# Mutating a nanobody against a phenylalanine–tRNA ligase domain

The target is the B5 domain of the phenylalanine–tRNA ligase beta subunit from *Mycobacterium bovis*.

Target sequence: WSPPPIRMGVDVPDRIAGVAYPQGTTARRLAQIGAVVTHDGDTLTVTPPSWRPDLRQPADLVEEVLRLEGLEVIPS

Starting nanobody, numbered sequentially along the chain: EVQLVESGGGLVQPGGSLRLSCAASGRTDSIDLMAWYRQAPGKGRELVAGIFSRGSTLYADSVKGRFTISRDNAKNTLYLQMNSLRPEDTAVYYCVAFDFGVNSGGRPILGVYDYWGQGTLVTVSS

Structure prediction before any mutation:
Amino acid sequence: WSPPPIRMGVDVPDRIAGVAYPQGTTARRLAQIGAVVTHDGDTLTVTPPSWRPDLRQPADLVEEVLRLEGLEVIPS
Amino acid sequence: EVQLVESGGGLVQPGGSLRLSCAASGRTDSIDLMAWYRQAPGKGRELVAGIFSRGSTLYADSVKGRFTISRDNAKNTLYLQMNSLRPEDTAVYYCVAFDFGVNSGGRPILGVYDYWGQGTLVTVSS
């Protein structure tokens, strides 16, 4: 069994942060946390690693990318 | 459709505090992230702080330790407590709500749907 894939726009973290990250930044950061990432045009299909059950929605992935790019993300 | 109304801006001396409020109404159950952005005169908009629907918060380095974002889910209201204010915090502050799109229903998830308030002016001046 593997977690269901999550689809998200490639530029969503850039748009939220107000920064044009270098191309490929979002996919690379998600791969760093163990996810499998496939591009489909302007969207990513992301399969989270099995040890991260907290990654279930696009917002969870966006949070991870923003944290890795240097924004201070504080868990609730 | 989401409507956002900011309040709480004003003139304050350096070192002072303000609390901004943003009342949200409409279809708010699909909002993934609410945030404050600011725009100083002659500058672009910049992210200040955000709070995800699951409770995680994020902060720009420039406001870390001085600003606190929070949300009252019962009132659908977003807050920004701003302490130790500096002249460089002078800006129009905008409340923003983000819907990251749907996971189903046949629509592509290509980006974010965002809703913006009209802004509230904060002036920090000696």
């Amino acid at each position: 069994w593997s977690p269901p894939p999550i689809r998200m726009g490639v530029d969503v973290p850039d748009r939220i942060a107000g920064v044009a990250y270098p191309q490929g930044t979002t996919a690379r950061r998600l791969a760093q946390i163990g996810a499998v990432v496939t591009h489909d045009g302007d969207t990513l299909t992301v399969t989270p690693p099995s040890w991260r059950p907290d990654l279930r929605q696009p917002a969870d992935l966006v949070e991870e990318v923003l944290r890795l790019e240097g924004l201070e993300v504080i868990p609730s | 459709e989401v409507q956002l109304v900011e309040s709480g801006g004003g003139l304050v001396q350096p070192g002072g505090s303000l609390r901004l409020s943003c009342a949200a109404s409409g279809r708010t159950d699909s909002i993934d992230l609410m945030a404050w952005y600011r725009q100083a005169p002659g500058k672009g908009r910049e992210l200040v702080a955000g709070i995800f629907s699951r409770g995680s918060t994020l902060y720009a380095d420039s406001v870390k330790g001085r600003f606190t974002i929070s949300r009252d889910n019962a009132k659908n209201t977003l807050y920004l407590q701003m302490n130790s204010l500096r002249p460089e915090d002078t800006a129009v502050y905008y409340c923003v709500a983000f819907d990251f799109g749907v996971n189903s229903g046949g629509r592509p998830i290509l980006g974010v749907y965002d809703y913006w308030g009209q802004g509230t002016l904060v002036t920090v001046s000696s």

All structures and outcomes here are computed predictions rather than experimental measurements.

## Arg54Asp, Ser56Thr and Val112Ile

Binder Arg54 forms a salt bridge with target Asp60, Ser56 hydrogen-bonds to target Glu63, and Val112 touches target Val12 and Arg15. What happens when all three mutate?

Predicted binding is reduced, so the starting design remains the parent sequence. Ile112 reaches target Ile16, but the nanobody shifts and loses backbone bonds to target Glu72 and Ile74. Repulsion between Asp54 and target Glu63 probably contributes.

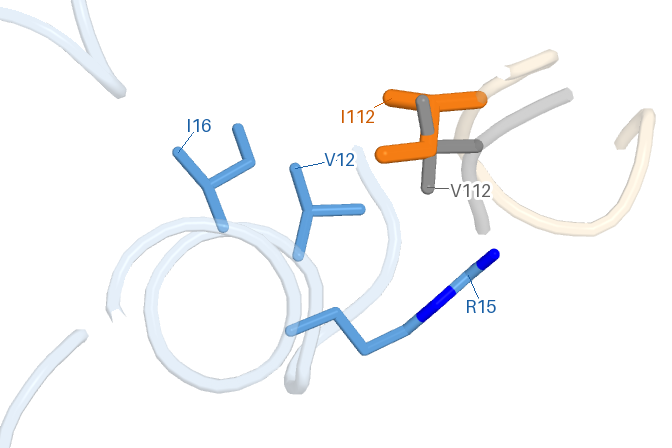
Val112Ile with target Val12, Arg15 and Ile16 (old side chain gray, new orange, target blue). Only one of the repeated predictions is pictured each time, with dashes for its possible hydrogen bonds; the description keeps to bonds found in a majority of the models.

## Phe98Glu

Binder Phe98 rests against target Ile16. How does a charged replacement fare?

It is predicted to be neutral and is not kept. Glu98 forms a salt bridge with target Arg15, perhaps offsetting the lost nonpolar contact.

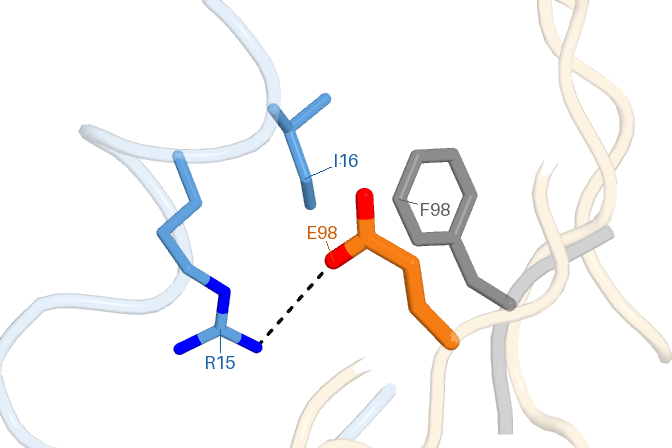
Phe98Glu with target Arg15 and Ile16.

## Ser56Lys, Thr57Arg and Gly111Tyr

Binder Ser56 bonds to target Glu63, Thr57 pairs backbones with target Ile74, and Gly111 grazes target Gly9 and Val12. What do larger residues do?

Predicted affinity falls. Lys56 forms a salt bridge with target Glu63, Arg57 keeps the pairing, and Tyr111 brushes target Arg15. The added bulk may disturb neighbors, since binder Arg54 loses its bond to target Ser76.

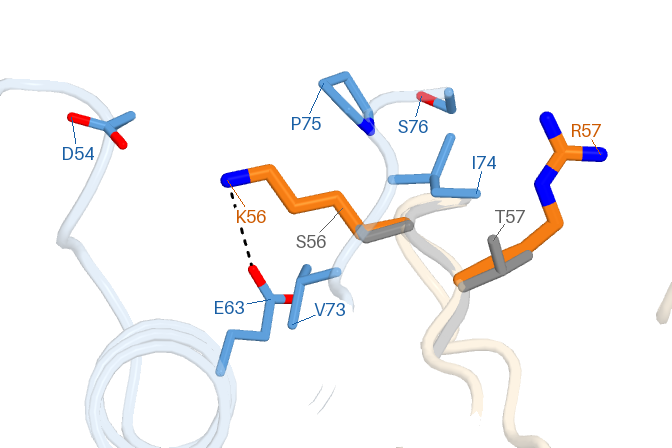
Ser56Lys and Thr57Arg with target Glu63, Val73 and Ile74.

## Arg54Asn, Thr57Leu, Asn103Leu and Ile109Thr

Binder Arg54 and Thr57 engage target Asp60 and Ile74, while Asn103 and Ile109 lack steady partners. Where does this combination lead?

It is computed to be slightly unfavorable. Leu57 keeps its backbone bond, Leu103 meets target Arg7, and Thr109 stays free. Asn54 hydrogen-bonds to target Asp60 and Glu63, which may only partly replace the salt bridge.

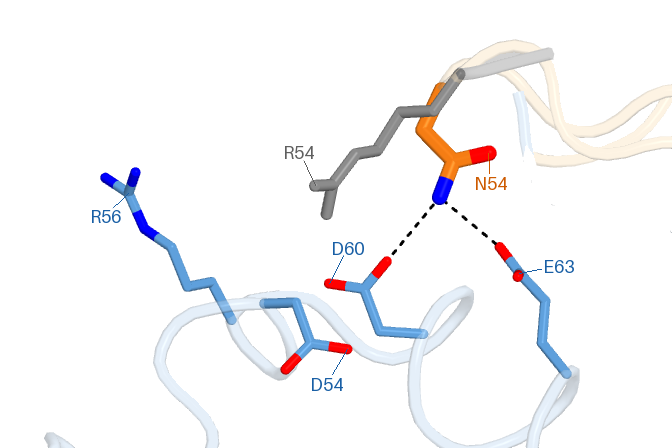
Arg54Asn with target Asp54, Arg56, Asp60 and Glu63.

## Asn103Asp, Ile109Pro, Val112Ile and Tyr113Leu

Of these binder CDR3 residues, only Val112 has steady contacts, with target Val12 and Arg15. Does changing all four matter?

Predicted binding is unchanged, and the parent sequence stays. Asp103 and Pro109 meet target Arg7, and Ile112 adds target Ile16. Losses may cancel these gains, including the salt bridge from binder Asp114 to target Arg15.

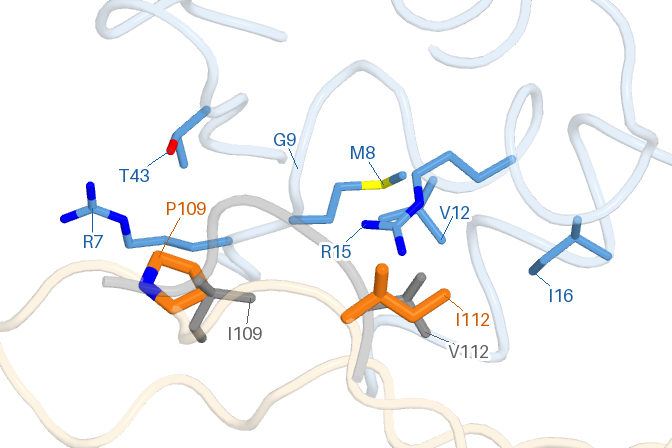
Val112Ile and Ile109Pro with target Arg7, Val12, Arg15, Ile16 and Thr43.

## Arg54Tyr, Ser56Leu and Gly111Leu

Binder Arg54 and Ser56 bond to target Asp60 and Glu63, while Gly111 skims target Gly9 and Val12. How do more hydrophobic residues compare?

They are predicted to be strongly deleterious. No reliable bound arrangement emerges, so contacts cannot explain why, though a poor match to the target's acidic patch is plausible.

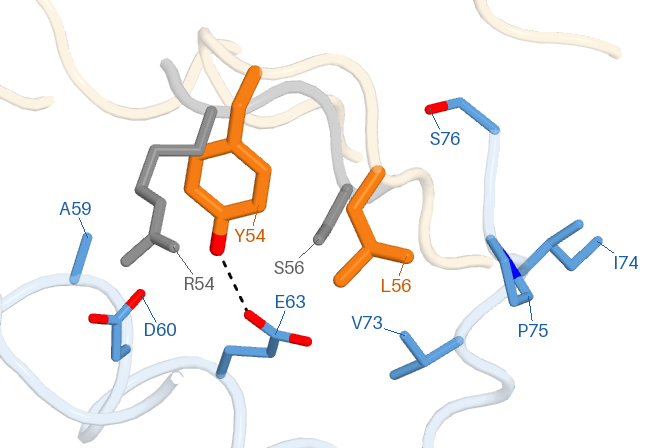
Ser56Leu and Arg54Tyr with target Asp60, Glu63 and Ser76.

## Ser56His

Binder Ser56 hydrogen-bonds to target Glu63. What does a polar ring do here?

The mutation is predicted to be neutral and is left behind. His56 keeps the bond and also touches target Pro75 and Ser76, suggesting room for a larger polar residue.

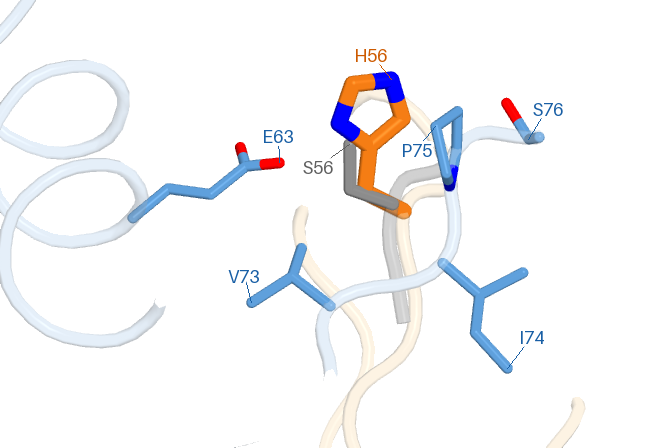
Ser56His with target Glu63, Pro75 and Ser76.

## Ser56Gly, Thr57Ile and Asn103Asp

Binder Ser56 and Thr57 bond to target Glu63 and Ile74, and Asn103 has no steady partner. What follows from replacing them?

Predicted binding is about the same, so the parent sequence stands. Both bonds disappear as the nanobody shifts. New contacts, including binder Leu58 against target Leu66 and Arg67, may compensate.

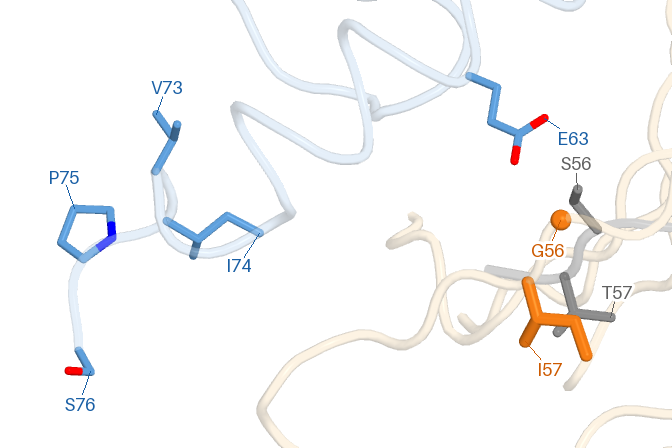
Ser56Gly and Thr57Ile with target Glu63, Val73 and Ile74.

## Leu58Tyr, Tyr59Asn, Phe100Val and Val112Gln

Binder Leu58 and Tyr59 line the target strand from Glu72 to Ile74. Phe100 covers target Val12, Ile16, Pro58, Ala59 and Val62, and Val112 touches target Val12 and Arg15. How does this variant do?

It is predicted to diminish binding. Tyr58 contacts target Leu66 and Val73, but the other new residues hardly reach the target. Lost packing and backbone pairing are likely causes.

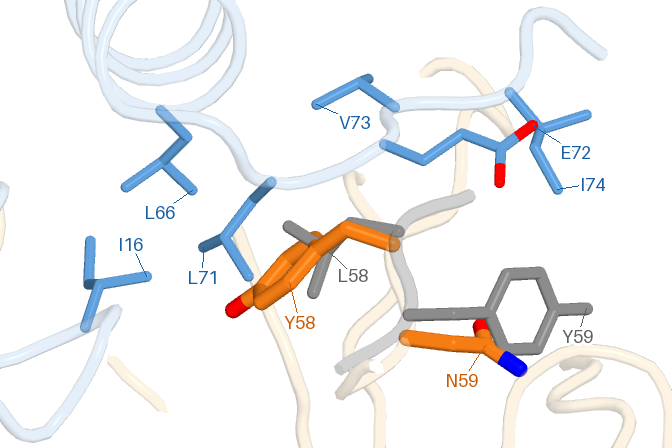
Leu58Tyr and Tyr59Asn with target Leu66, Glu72, Val73 and Ile74.

## Thr57Lys, Leu58Ile, Phe100Ile and Asn103Asp

Binder Thr57 and Leu58 meet target Ile74 and Val73, Phe100 covers the patch around target Ile16, and Asn103 is free. What is the combined effect?

Predicted affinity rises slightly, and this variant becomes the parent sequence. Lys57 and Ile58 preserve the strand contacts, Ile100 keeps only target Ile16, Pro58 and Ala59, and Asp103 remains free. These contacts do not explain the gain.

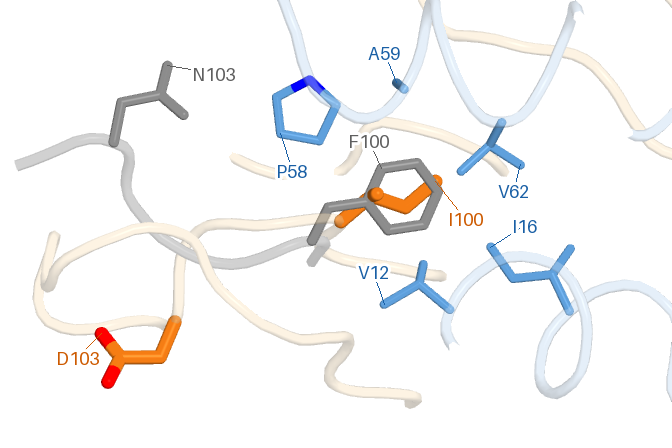
Phe100Ile and Asn103Asp with target Ile16, Pro58 and Ala59.

## Arg54Tyr, Ile58Met and Ile100Phe

Binder Arg54 pairs with target Asp60, Ile58 touches target Val73, and Ile100 meets target Ile16, Pro58 and Ala59. What if phenylalanine returns alongside two other mutations?

The variant is computed to be unfavorable. Phe100 adds target Val62, Met58 moves to target Leu66, and Tyr54 bonds to target Glu63. Losing the salt bridge may outweigh these contacts.

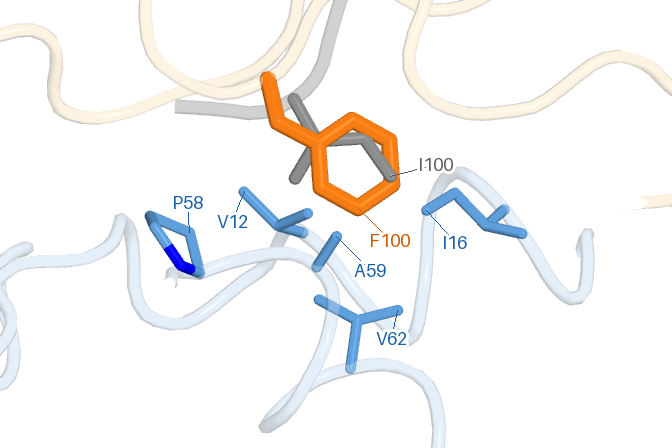
Ile100Phe with target Ile16, Pro58, Ala59 and Val62.

## Leu33Val, Phe52His, Arg54Asn and Gly111Met

Binder Leu33 and Gly111 graze target Ile16 and Val12, while Phe52 and Arg54 engage target Glu63 and Asp60. How do their replacements fare?

Predicted affinity falls sharply. Without a dependable model of the complex, the cause is unclear. An earlier variant containing Asn54 slipped only slightly, so the other mutations probably contribute.

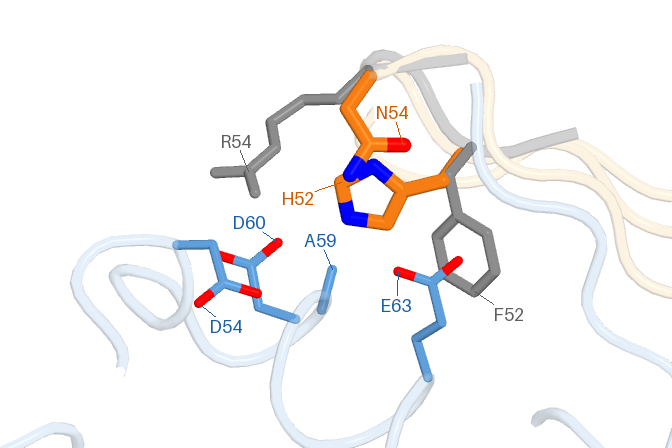
Arg54Asn and Phe52His with target Asp54, Ala59, Asp60 and Glu63.

## Lys57Ala

Binder Lys57 bonds to target Ile74 through its backbone. Does its side chain matter?

Alanine is predicted to be deleterious. The bond survives, so local contacts offer no explanation, although binder Leu110 loses a backbone bond to target Gly9 elsewhere.

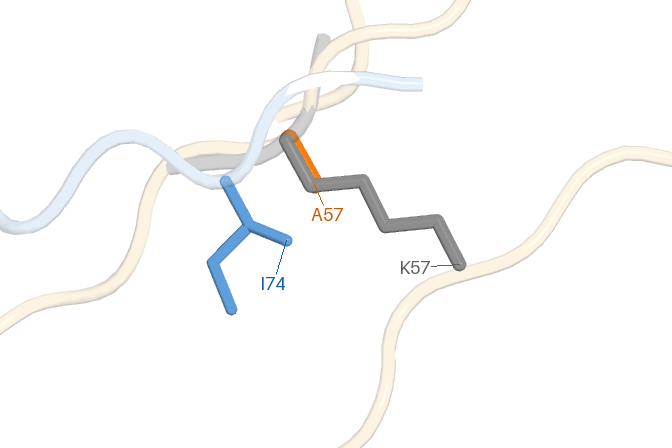
Lys57Ala with target Ile74.

## Asp29Ser, Arg107Leu and Val112Leu

Binder Asp29 and Arg107 lack steady contacts, while Val112 touches target Arg15 and bonds to it through its backbone. What do these mutations bring?

Predicted binding is slightly improved, and all three enter the parent sequence. Leu112 adds target Val12 and Ile16, while Ser29 and Leu107 stay free. Fuller packing may help, but Ile112 reaches the same residues in variants without a gain, so the credit is uncertain.

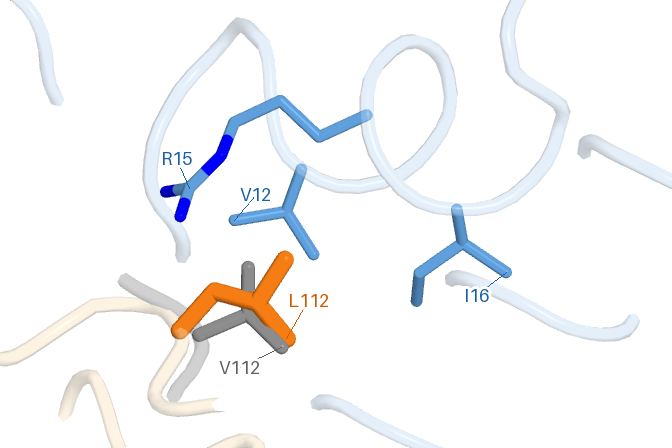
Val112Leu with target Val12, Arg15 and Ile16.

## Ser56Leu

Binder Ser56 still hydrogen-bonds to target Glu63. What does leucine do on its own?

Predicted binding is reduced. Leu56 lies against target Glu63, and the nanobody shifts, losing its backbone bonds to target Glu72 and Ile74. Because the neutral Gly56 variant also loses these bonds, nonpolar bulk beside the acid may be the problem.

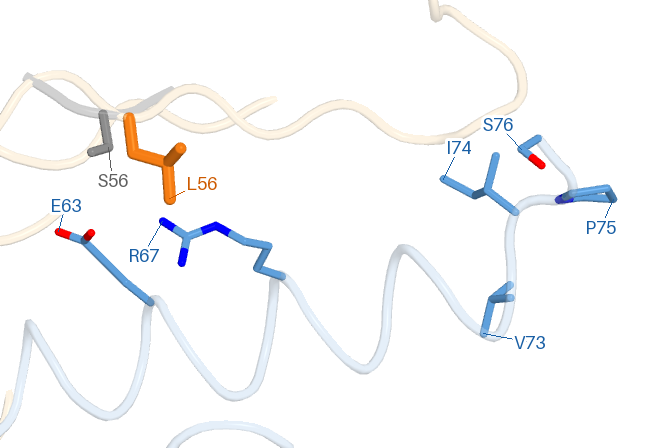
Ser56Leu with target Glu63, Arg67, Val73 and Ile74.

## Asp103Asn

Binder Asp103 has no steady target contact. What happens when it reverts to asparagine?

Predicted binding is unchanged, and Asp103 stays. Asn103 also finds no partner, suggesting that this charge matters little.

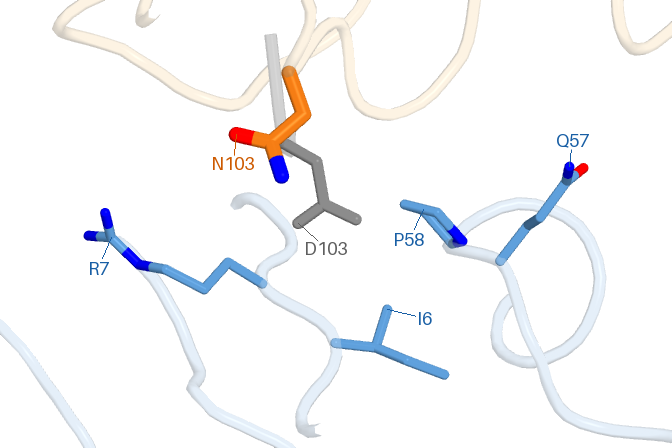
Asp103Asn with target Ile6, Arg7, Gln57 and Pro58.

## Phe98Ile

Binder Phe98 lies against target Ile16. How does a smaller, branched side chain compare?

It is predicted to boost binding and joins the parent sequence. Ile98 still touches target Ile16, while binder Leu112 loses its backbone bond to target Arg15. Isoleucine may fit more comfortably, though the contacts alone do not show why.

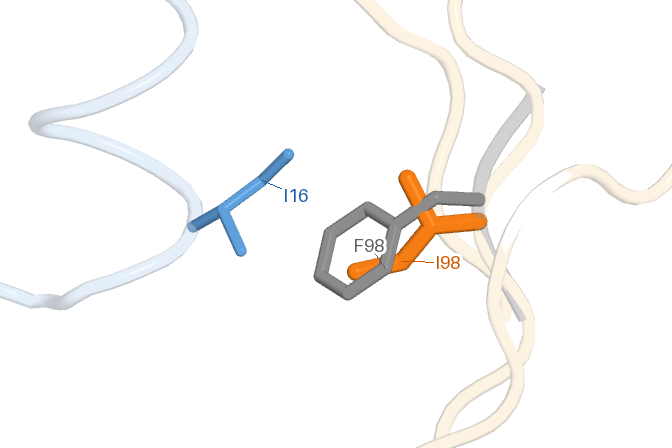
Phe98Ile with target Ile16.

## Ile58Leu

Binder Ile58 sits against target Val73. Does moving its branch point make a difference?

The mutation is predicted to be neutral and is not adopted. Leu58 only brushes target Leu66, Glu72 and Val73, but a salt bridge from binder Asp103 to target Arg7 may compensate.

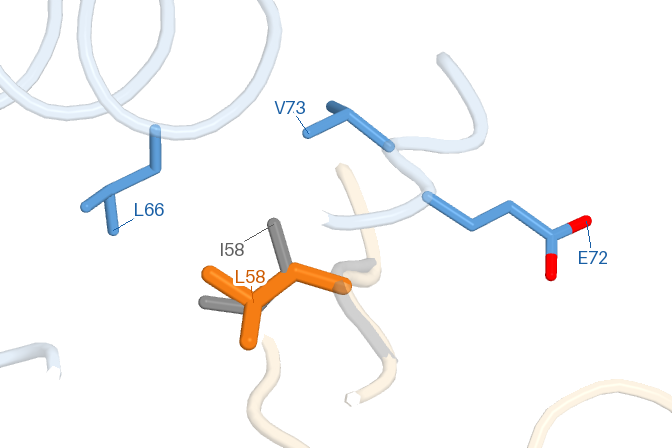
Ile58Leu with target Leu66, Glu72 and Val73.

## The final design

The best design carries Asp29Ser, Thr57Lys, Leu58Ile, Phe98Ile, Phe100Ile, Asn103Asp, Arg107Leu and Val112Leu. Its predicted binding is greatly improved over the start, with moderate confidence in the modelled interface.

Final sequence: EVQLVESGGGLVQPGGSLRLSCAASGRTSSIDLMAWYRQAPGKGRELVAGIFSRGSKIYADSVKGRFTISRDNAKNTLYLQMNSLRPEDTAVYYCVAIDIGVDSGGLPILGLYDYWGQGTLVTVSS

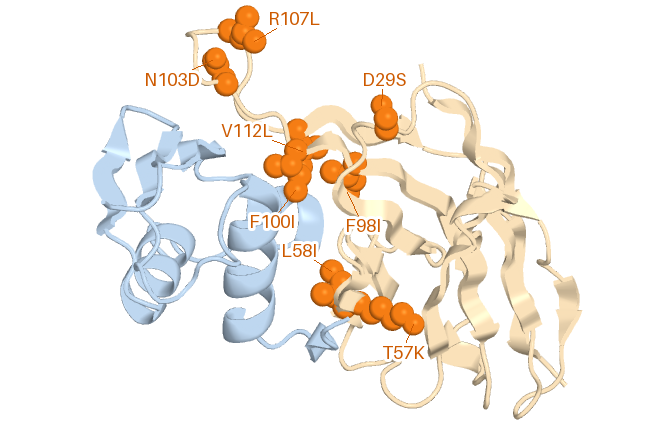
The final complex, with the target pale blue, the binder pale orange and mutated side chains as orange spheres.

## What this target wants from a binder

The predictions favor nonpolar packing around target Ile16, supplied by binder Leu33, Tyr37, Ile98, Ile100 and Leu112. Isoleucine at 98 has the clearest support, because the gains involving 100 and 112 come with other mutations.

Facing target Asp60 and Glu63, they favor arginine at binder position 54 and a polar residue such as serine or histidine at 56. Along target Glu72 to Ile74, they favor backbone pairing by binder positions 57 and 59, with lysine over alanine at 57, isoleucine or leucine at 58, and tyrosine retained at 59.

The predictions argue against leucine at binder position 56 and against replacing Arg54: every variant lacking that arginine fares worse, although none changes it alone. The same caution applies to enlarging binder Gly111.